# Refining a nanobody against a YybH family protein

The starting design was a nanobody (VHH) of 125 residues, modelled against a YybH family protein from Rhodobacterales, possibly just one domain of it.

Target sequence: MSAANFIKDYEAALGTQDWNEVGPLIGEDARIVFSDGSLFEGKLAIQAAYERNFASIEGESYRMENIRWLAESSDTAAYMFDYYWAGYISGKDASGSGRGTAVLVRAKGKWVLIGEQLGPMNK

Starting nanobody: QVQLQESGGGLVQPGGSLRLSCAASGLTLSYYGMGWFRQAPGKEREFVAMIGGSEENADYADSVKGRFTISRDNGKNTVYLQMDSLKPEDTAVYYCAATNVLYGMGKDPNFFQSWGQGTQVTVSS

The predicted pose of the binder on its target:
């Protein structure tokens, strides 16, 4: 499995709004910073953050675009991306976008996310 | 079950200051992005300021930059809007709002899931 296949799997998993699909892609000691600056350390904290988003955004679609590789080896990868989401919040159309940087490692034959920082696309 | 209650509004002269408070119940404030919006009679509700889960991640409308400061006290479950150098154009009902969506920091009212009832700020000589 290439690191590029991980990105497609991660995008698809996020679109399910189901932690059972997302969780296997997240490293146990991963760290994620969301666009509001909140830091979540470890898989349990990250699960709570994603499940909050899944519960808050009804019918979410999620896309990653414009992948820019920073590093790629047989067991380590880093990339930047743009993301776009759309759905419903409290019955009203909502959408947003941002930019992120992610770091993957390959452990036990699987690619997992160990770091991600999300932020605004335009200020 | 989320409830937001604004306070601290009132009548103030141009150039004066006010500090608005927004007390939250039914939520743990540190898990929410918080914002202030305002609405003058006959106008649409407009973005004033927002702060993410980190107190240092704040954004402001251009019309209030340098004069207004948003802050939070997670121990008191309260968000503040310090308003300095007030102008007649700042006269409005000010609303506190909350969202627990972590993707992007939207200035669109549709991004916010919970709203307070508002507090009146009047700036006149």
């Amino acid at each position: 499995m290439s690191a590029a296949n991980f990105i497609k799997d991660y995008e698809a998993a996020l679109g399910t709004q189901d932690w059972n699909e997302v969780g296997p892609l997240i490293g146990e000691d991963a760290r994620i910073v969301f666009s509001d600056g909140s830091l979540f350390e470890g898989k349990l904290a990250i699960q709570a953050a994603y499940e909050r988003n899944f519960a808050s955004i009804e019918g979410e679609s999620y896309r990653m675009e414009n992948i820019r590789w920073l590093a790629e080896s047989s067991d380590t990868a880093a990339y930047m991306f743009d993301y776009y989401w759309a759905g419903y919040i409290s019955g009203k159309d909502a959408s947003g976008s941002g930019r992120g940087t992610a770091v993957l490692v390959r452990a036990k034959g699987k690619w997992v996310l160990i770091g991600e920082q999300l932020g605004p696309m335009n200020k | 079950q989320v409830q937001l209650q604004e306070s601290g509004g009132g009548l103030v002269q141009p150039g004066g200051s006010l500090r608005l408070s927004c007390a939250a119940s039914g939520l743990t404030l540190s898990y929410y992005g918080m914002g202030w919006f305002r609405q003058a009679p006959g106008k649409e509700r407009e973005f004033v300021a927002m702060i993410g889960g980190s107190e240092e991640n704040a954004d402001y409308a251009d019309s209030v930059k340098g004069r207004f400061t948003i802050s939070r006290d997670n121990g008191k479950n309260t968000v503040y809007l310090q308003m300095d150098s007030l102008k007649p154009e700042d006269t409005a009902v000010y609303y506190c709002a909350a969202t627990n969506v972590l993707y992007g920091m939207g200035k669109d009212p549709n991004f916010f899931q919970s709203w307070g009832q508002g507090t009146q700020v009047t700036v006149s000589s």

Residues are numbered sequentially along each chain, not by an antibody scheme. All structures and binding changes described here were computed, not observed.

The nanobody sat on the target mainly through CDR3. Its L102 lay against target F34, F40, A49 and R52, and its Y103 against target N53, I57, E60, Y62 and W85. Nanobody V101, F111 and Q113 covered target I57, W85 and I89, while N110 reached target K92 and D93. From CDR1 and CDR2, Y31 and N57 formed hydrogen bonds with target R52 and D36, respectively.

Each step made replacements in the nanobody and was compared with the parent sequence, the best design up to that point.

## Step 1: G52R and Y103W

The predicted affinity conferred by G52R and Y103W trailed that of the parent sequence, which was retained. Nanobody G52, in CDR2, had only grazed target D36, whereas Y103 had fitted among target N53, I57, E60, Y62 and W85. Both replacements added bulk and might have caused crowding, but the variant could not be placed reliably.

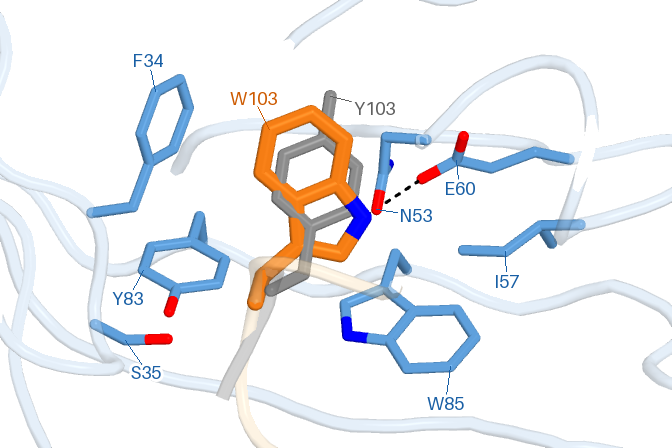
Y103W near target N53, I57, E60 and W85, with the old side chain gray, the new one orange and target residues blue. In every panel, a dashed line is a polar contact in that particular model; the discussion ignores those that don't recur across predictions.

## Step 2: F111L

F111L was predicted to give a better binder and entered the parent sequence. Leucine rested on target W85, as phenylalanine had, while nanobody V101 lost contact with target I89. An aromatic ring was apparently unnecessary at this CDR3 position, although the contacts did not explain the gain.

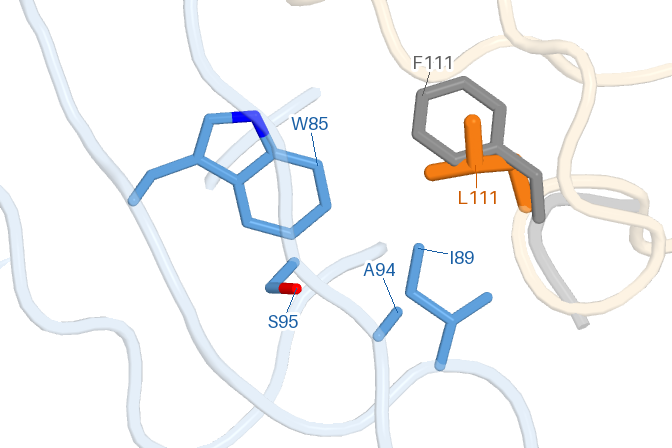
F111L beside target W85, I89, A94 and S95.

## Step 3: N57R

With N57R in place, recognition of the target was expected to continue essentially unaltered, and the replacement was not kept. In the current model, the CDR2 asparagine only brushed the target's S35–G37 stretch. The longer arginine hydrogen-bonded to the backbone of target S35, but the new bond brought no evident benefit.

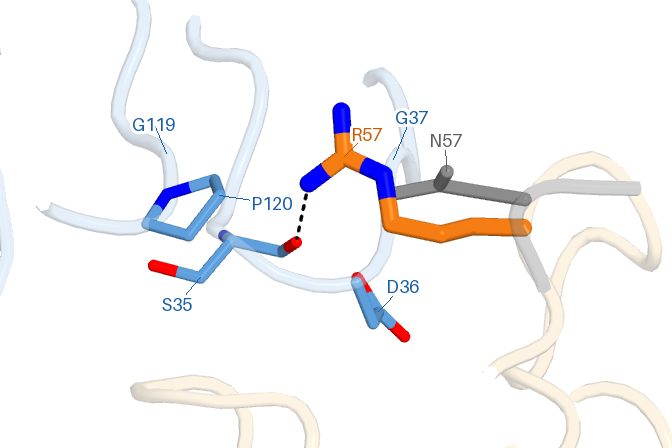
N57R beside target S35, D36, G37 and P120.

## Step 4: G53Y and N110S

According to the model, binding moved sharply downward after G53Y and N110S, so the parent sequence stood. Nanobody G53 had lightly touched target D36 and S38. N110 had lain against target K92 and hydrogen-bonded to the D93 backbone, which a shorter serine might not reach. No dependable pose emerged to test that idea.

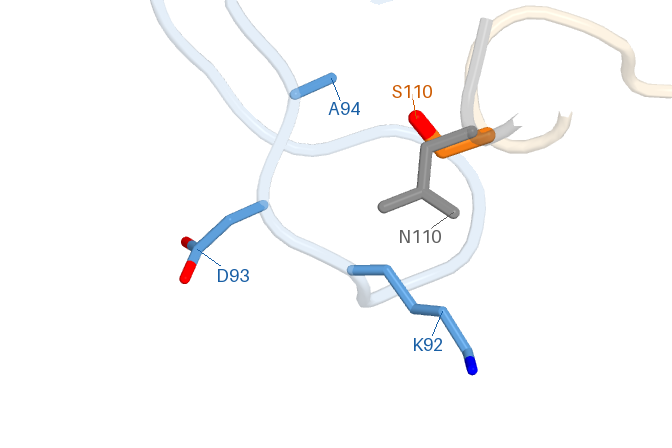
N110S beside target K92, D93 and A94.

## Step 5: L102Y and G104Y

L102Y with G104Y conferred a lower predicted affinity than the parent sequence and was set aside. Nanobody L102 had nestled against target F34, F40, A49, R52 and N53, while G104 scarcely met target S35. Rings on both sides of nanobody Y103 may have overfilled the site, though the variant's position remained uncertain.

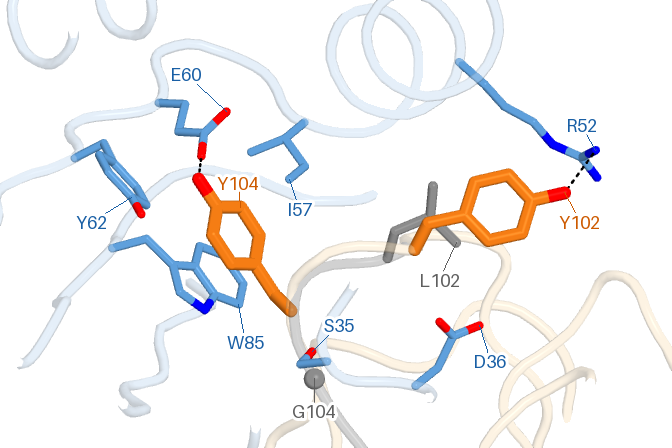
L102Y and G104Y among target S35, D36, R52, I57, E60, Y62 and W85.

## Step 6: S54T and N110I

The model marked S54T with N110I as a probably poorer binder, and neither was kept. Nanobody S54, in CDR2, had made only glancing contact with target G37. Isoleucine at 110 lacked a polar side chain to offer the target D93 backbone, a possible cost that the unresolved pose could not confirm.

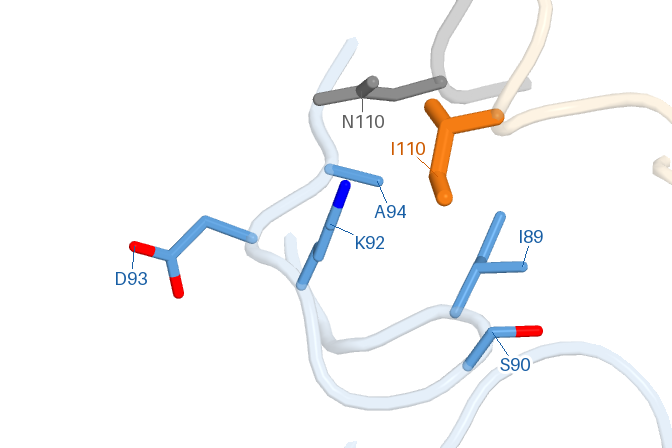
N110I near target I89, K92, D93 and A94.

## Step 7: L102G and N110S

Once L102G and N110S were made, recognition was predicted to deteriorate greatly, and the parent sequence remained. Glycine removed the side chain that had met target F34 and F40 and probably loosened CDR3, while serine shortened the residue facing target D93. The model found no convincing placement, and either replacement could have been responsible.

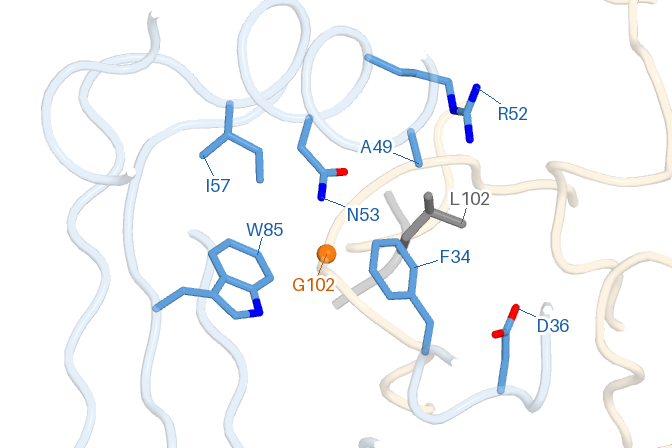
L102G near target F34, A49, R52 and N53.

## Step 8: Y103H and N110Y

Computed binding fell steeply after Y103H and N110Y, which were discarded. Nanobody Y103 had hydrogen-bonded to target E60 and lain against target I57, Y62 and W85. Histidine offered less reach and less nonpolar surface, while tyrosine at 110 brought a large ring to target K92. These remained only possible causes, as the complex could not be modelled with confidence.

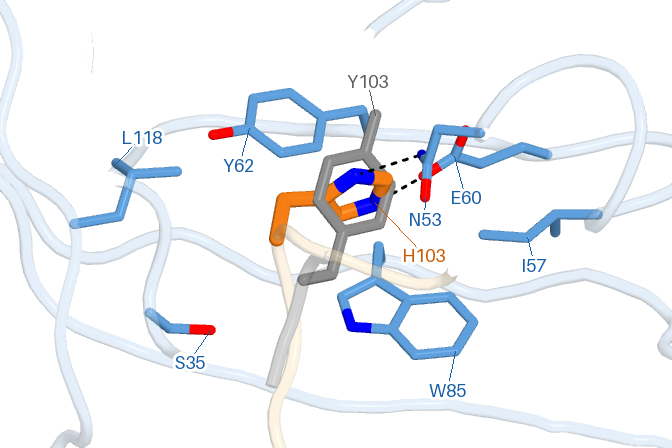
Y103H among target N53, I57, E60, Y62 and W85.

## Step 9: Y103R and G104T

The predicted affinity conferred by Y103R and G104T far exceeded that of the parent sequence, and both were carried forward. Where tyrosine had hydrogen-bonded to target E60, arginine formed a salt bridge with it and lay along target Y62, Y83 and L118. Threonine, replacing a glycine that hardly touched the target, hydrogen-bonded to target W85 and packed against it and G96.

Arginine's long chain and charged tip plausibly suited a site that was both aromatic and acidic, but the two contributions could not be separated.

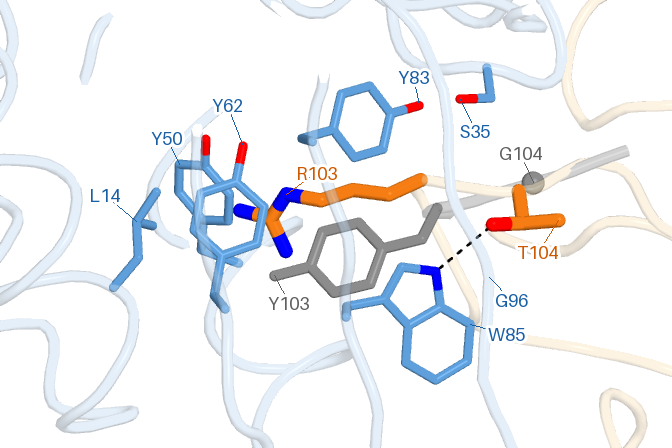
Y103R and G104T among target S35, Y62, Y83, W85 and G96.

## Step 10: S54L and N110A

S54L with N110A was predicted to make a worse binder and was not adopted. Leucine turned a faint CDR2 contact into packing against target S38 and F40. Alanine, however, gave up the contact with target K92 and the hydrogen bond to D93, and nanobody Q113 lost a bond to target S90. The losses may have outweighed the new packing.

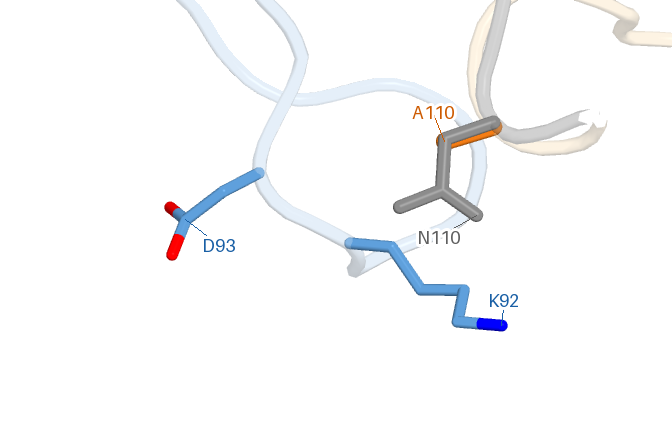
N110A beside target K92 and D93.

## Step 11: T104Y and M105F

With T104Y and M105F, recognition was expected to improve, and both joined the parent sequence. Threonine had met target W85 and G96. Tyrosine spread across target I57, E60, Y62, Y83 and W85 and hydrogen-bonded to E60, occupying much of the site once held by nanobody Y103. Phenylalanine kept methionine's contact with target D36 and added a backbone hydrogen bond to target S35.

Tyrosine at 104 had fared differently in step 5, perhaps because its neighbours were then also tyrosines.

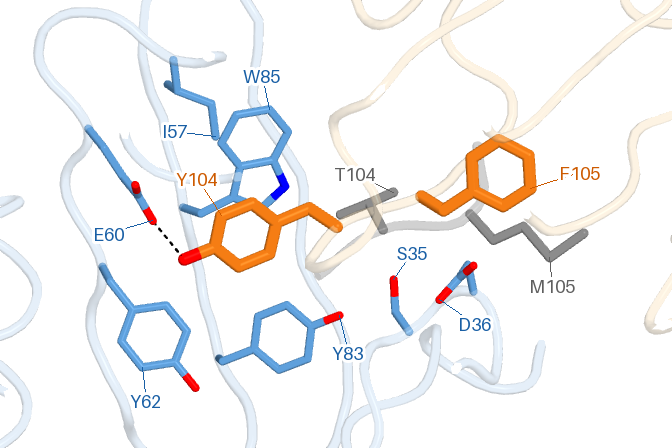
T104Y and M105F among target S35, D36, I57, E60, Y62, Y83 and W85.

## Step 12: R103L and F105P

In the model, R103L and F105P sent binding far downward, leaving the parent sequence unchanged. Nanobody R103 had by now formed its salt bridge with target E116, and the F105 backbone had hydrogen-bonded to target S35. Leucine carries no charge and proline has no backbone NH, so both interactions were plausibly at risk, although no trustworthy pose was obtained.

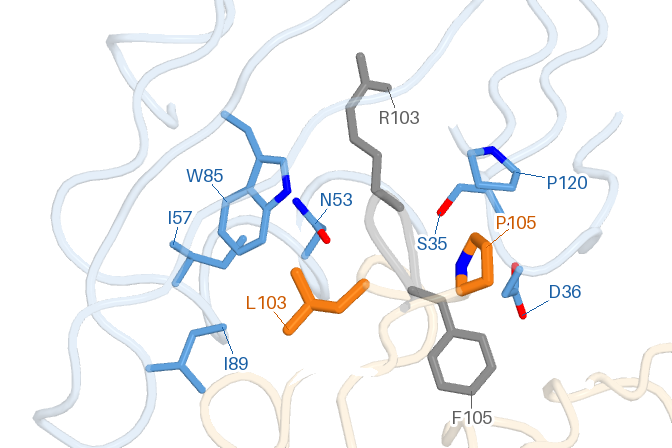
R103L and F105P, with the variant laid onto the earlier design's pose, near target S35, D36, N53, W85 and P120.

## Step 13: Y31P, L102S and F105Y

The affinity computed for Y31P, L102S and F105Y lay far below that of the parent sequence, which was retained. In CDR1, proline touched target R52, where tyrosine no longer made steady contact. Serine preserved leucine's backbone bond and packing with target D36. Tyrosine at 105 kept the bond to target S35 and gained one to Y83, but left D36 for P120. These modest shifts did not account for so large a decline.

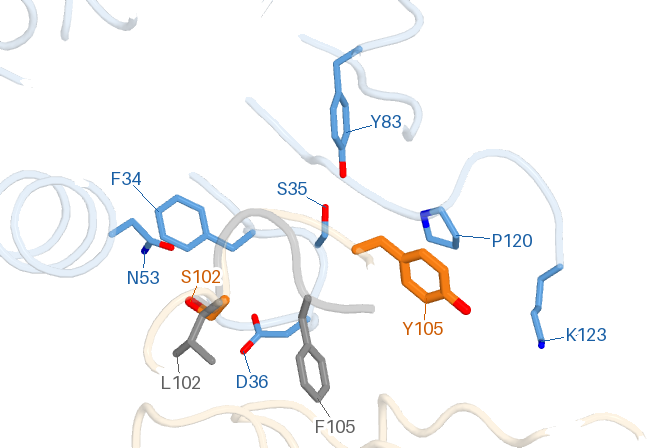
L102S and F105Y near target S35, D36, N53, Y83 and P120.

## Step 14: G53R and N100L

G53R with N100L was rated by the model as a probably stronger binder and became the parent sequence. Nanobody R53 retained glycine's backbone bond to target D36, while L100 gave up asparagine's hydrogen bond to target S56 and barely met the surface. Elsewhere, nanobody L102 gained a backbone pairing with target S35, and R103 traded target Y50 for Y62. The benefit may therefore have come indirectly, through the seating of CDR3.

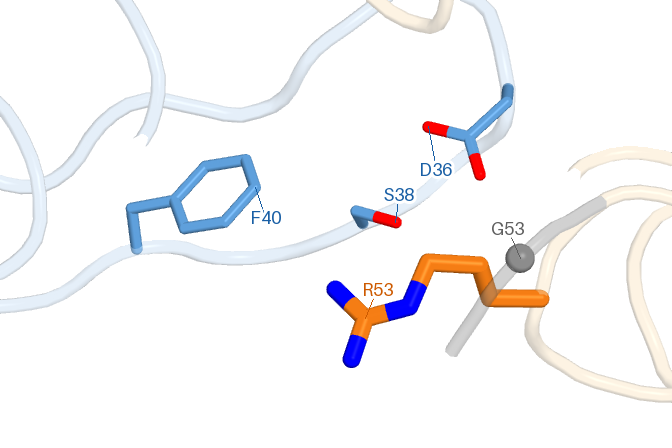
G53R beside target D36, S38 and F40.

## Step 15: E55G, E56V and N57R

After E55G, E56V and N57R, recognition was predicted to improve, and all three were kept. Neither CDR2 glutamate had held the target steadily; glycine made no lasting contact either, and valine just skimmed target G37. Asparagine had rested on target D36, whereas arginine also covered target S35 and P120 and hydrogen-bonded to the S35 backbone.

N57R alone had been neutral in an earlier background. Removing negative charge near target D36 may have helped here, but no replacement was isolated.

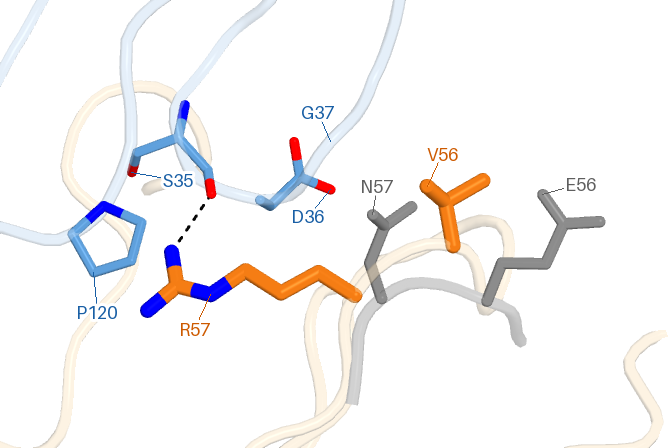
N57R and E56V near target S35, D36, G37 and P120.

## Step 16: L102K, R103N and Y104F

Modelled binding dropped markedly with L102K, R103N and Y104F, and none was carried forward. Lysine left leucine's place on target D36 for target F34, Y50 and N53, where nanobody R103 had been in contact with F34 and N53. Asparagine shifted to target Y83 and W85, without the salt bridge to E116. Phenylalanine lost tyrosine's aromatic site and its bond to target E60, merely brushing S35 and D36. The loop appeared to have slipped out of register.

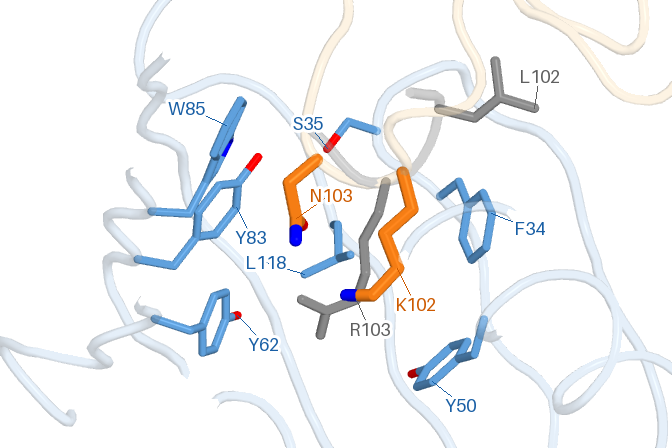
R103N and L102K among target F34, S35, Y50, Y83 and W85.

## Step 17: F105H

The predicted affinity conferred by F105H fell short of that of the parent sequence, so phenylalanine stayed. Histidine kept the backbone bond to target S35 and the packing on D36. Nanobody R103 gained bonds to target Y50 and Y62, but both it and L102 lost backbone bonds to target S35. The smaller, more polar ring may have supported that pairing less well.

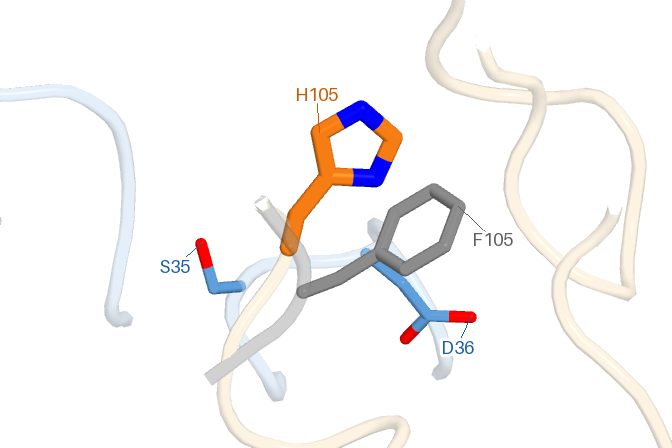
F105H beside target S35 and D36.

## The final design and what the target wants

The best design overall was that of step 15: QVQLQESGGGLVQPGGSLRLSCAASGLTLSYYGMGWFRQAPGKEREFVAMIGRSGVRADYADSVKGRFTISRDNGKNTVYLQMDSLKPEDTAVYYCAATLVLRYFGKDPNLFQSWGQGTQVTVSS

It carried G53R, E55G, E56V, N57R, N100L, Y103R, G104Y, M105F and F111L. Its predicted binding was far better than that of the start, and its interface was modelled with confidence.

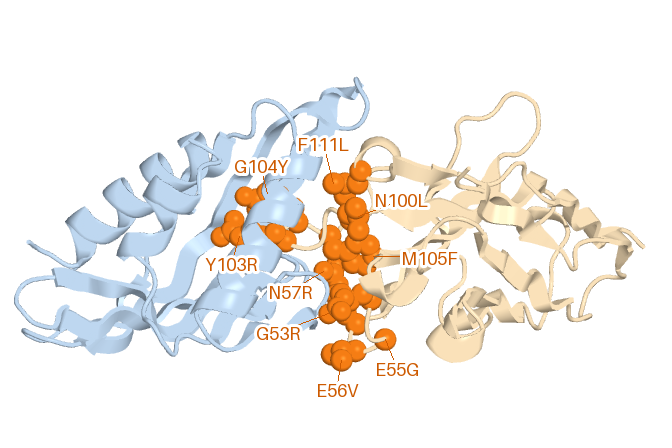
The whole final complex, with the target pale blue, the nanobody pale orange and side chains differing from the start as orange spheres.

The predictions favored an interface centred on nanobody positions 102–105, with their backbone bonded to target S35 and D36. Position 103 did best as a long, positive arginine, reaching past target F34, Y62 and L118 to E116. Beside it, tyrosine at 104 filled the site formed by target I57, Y62, Y83 and W85 and bonded to E60. Leucine at 102 and phenylalanine at 105 flanked this pair against target D36.

At the edges, the predictions favored leucine at nanobody position 111 on target W85, and asparagine at 110 against target K92 and D93. They also favored a more positive CDR2, with arginines at 53 and 57 near target D36.

The changes to avoid, by prediction, were histidine at 105, any departure from L102 or N110, and the loss of R103 once installed. Only the first was tested alone, so the others remained inferences from combined replacements.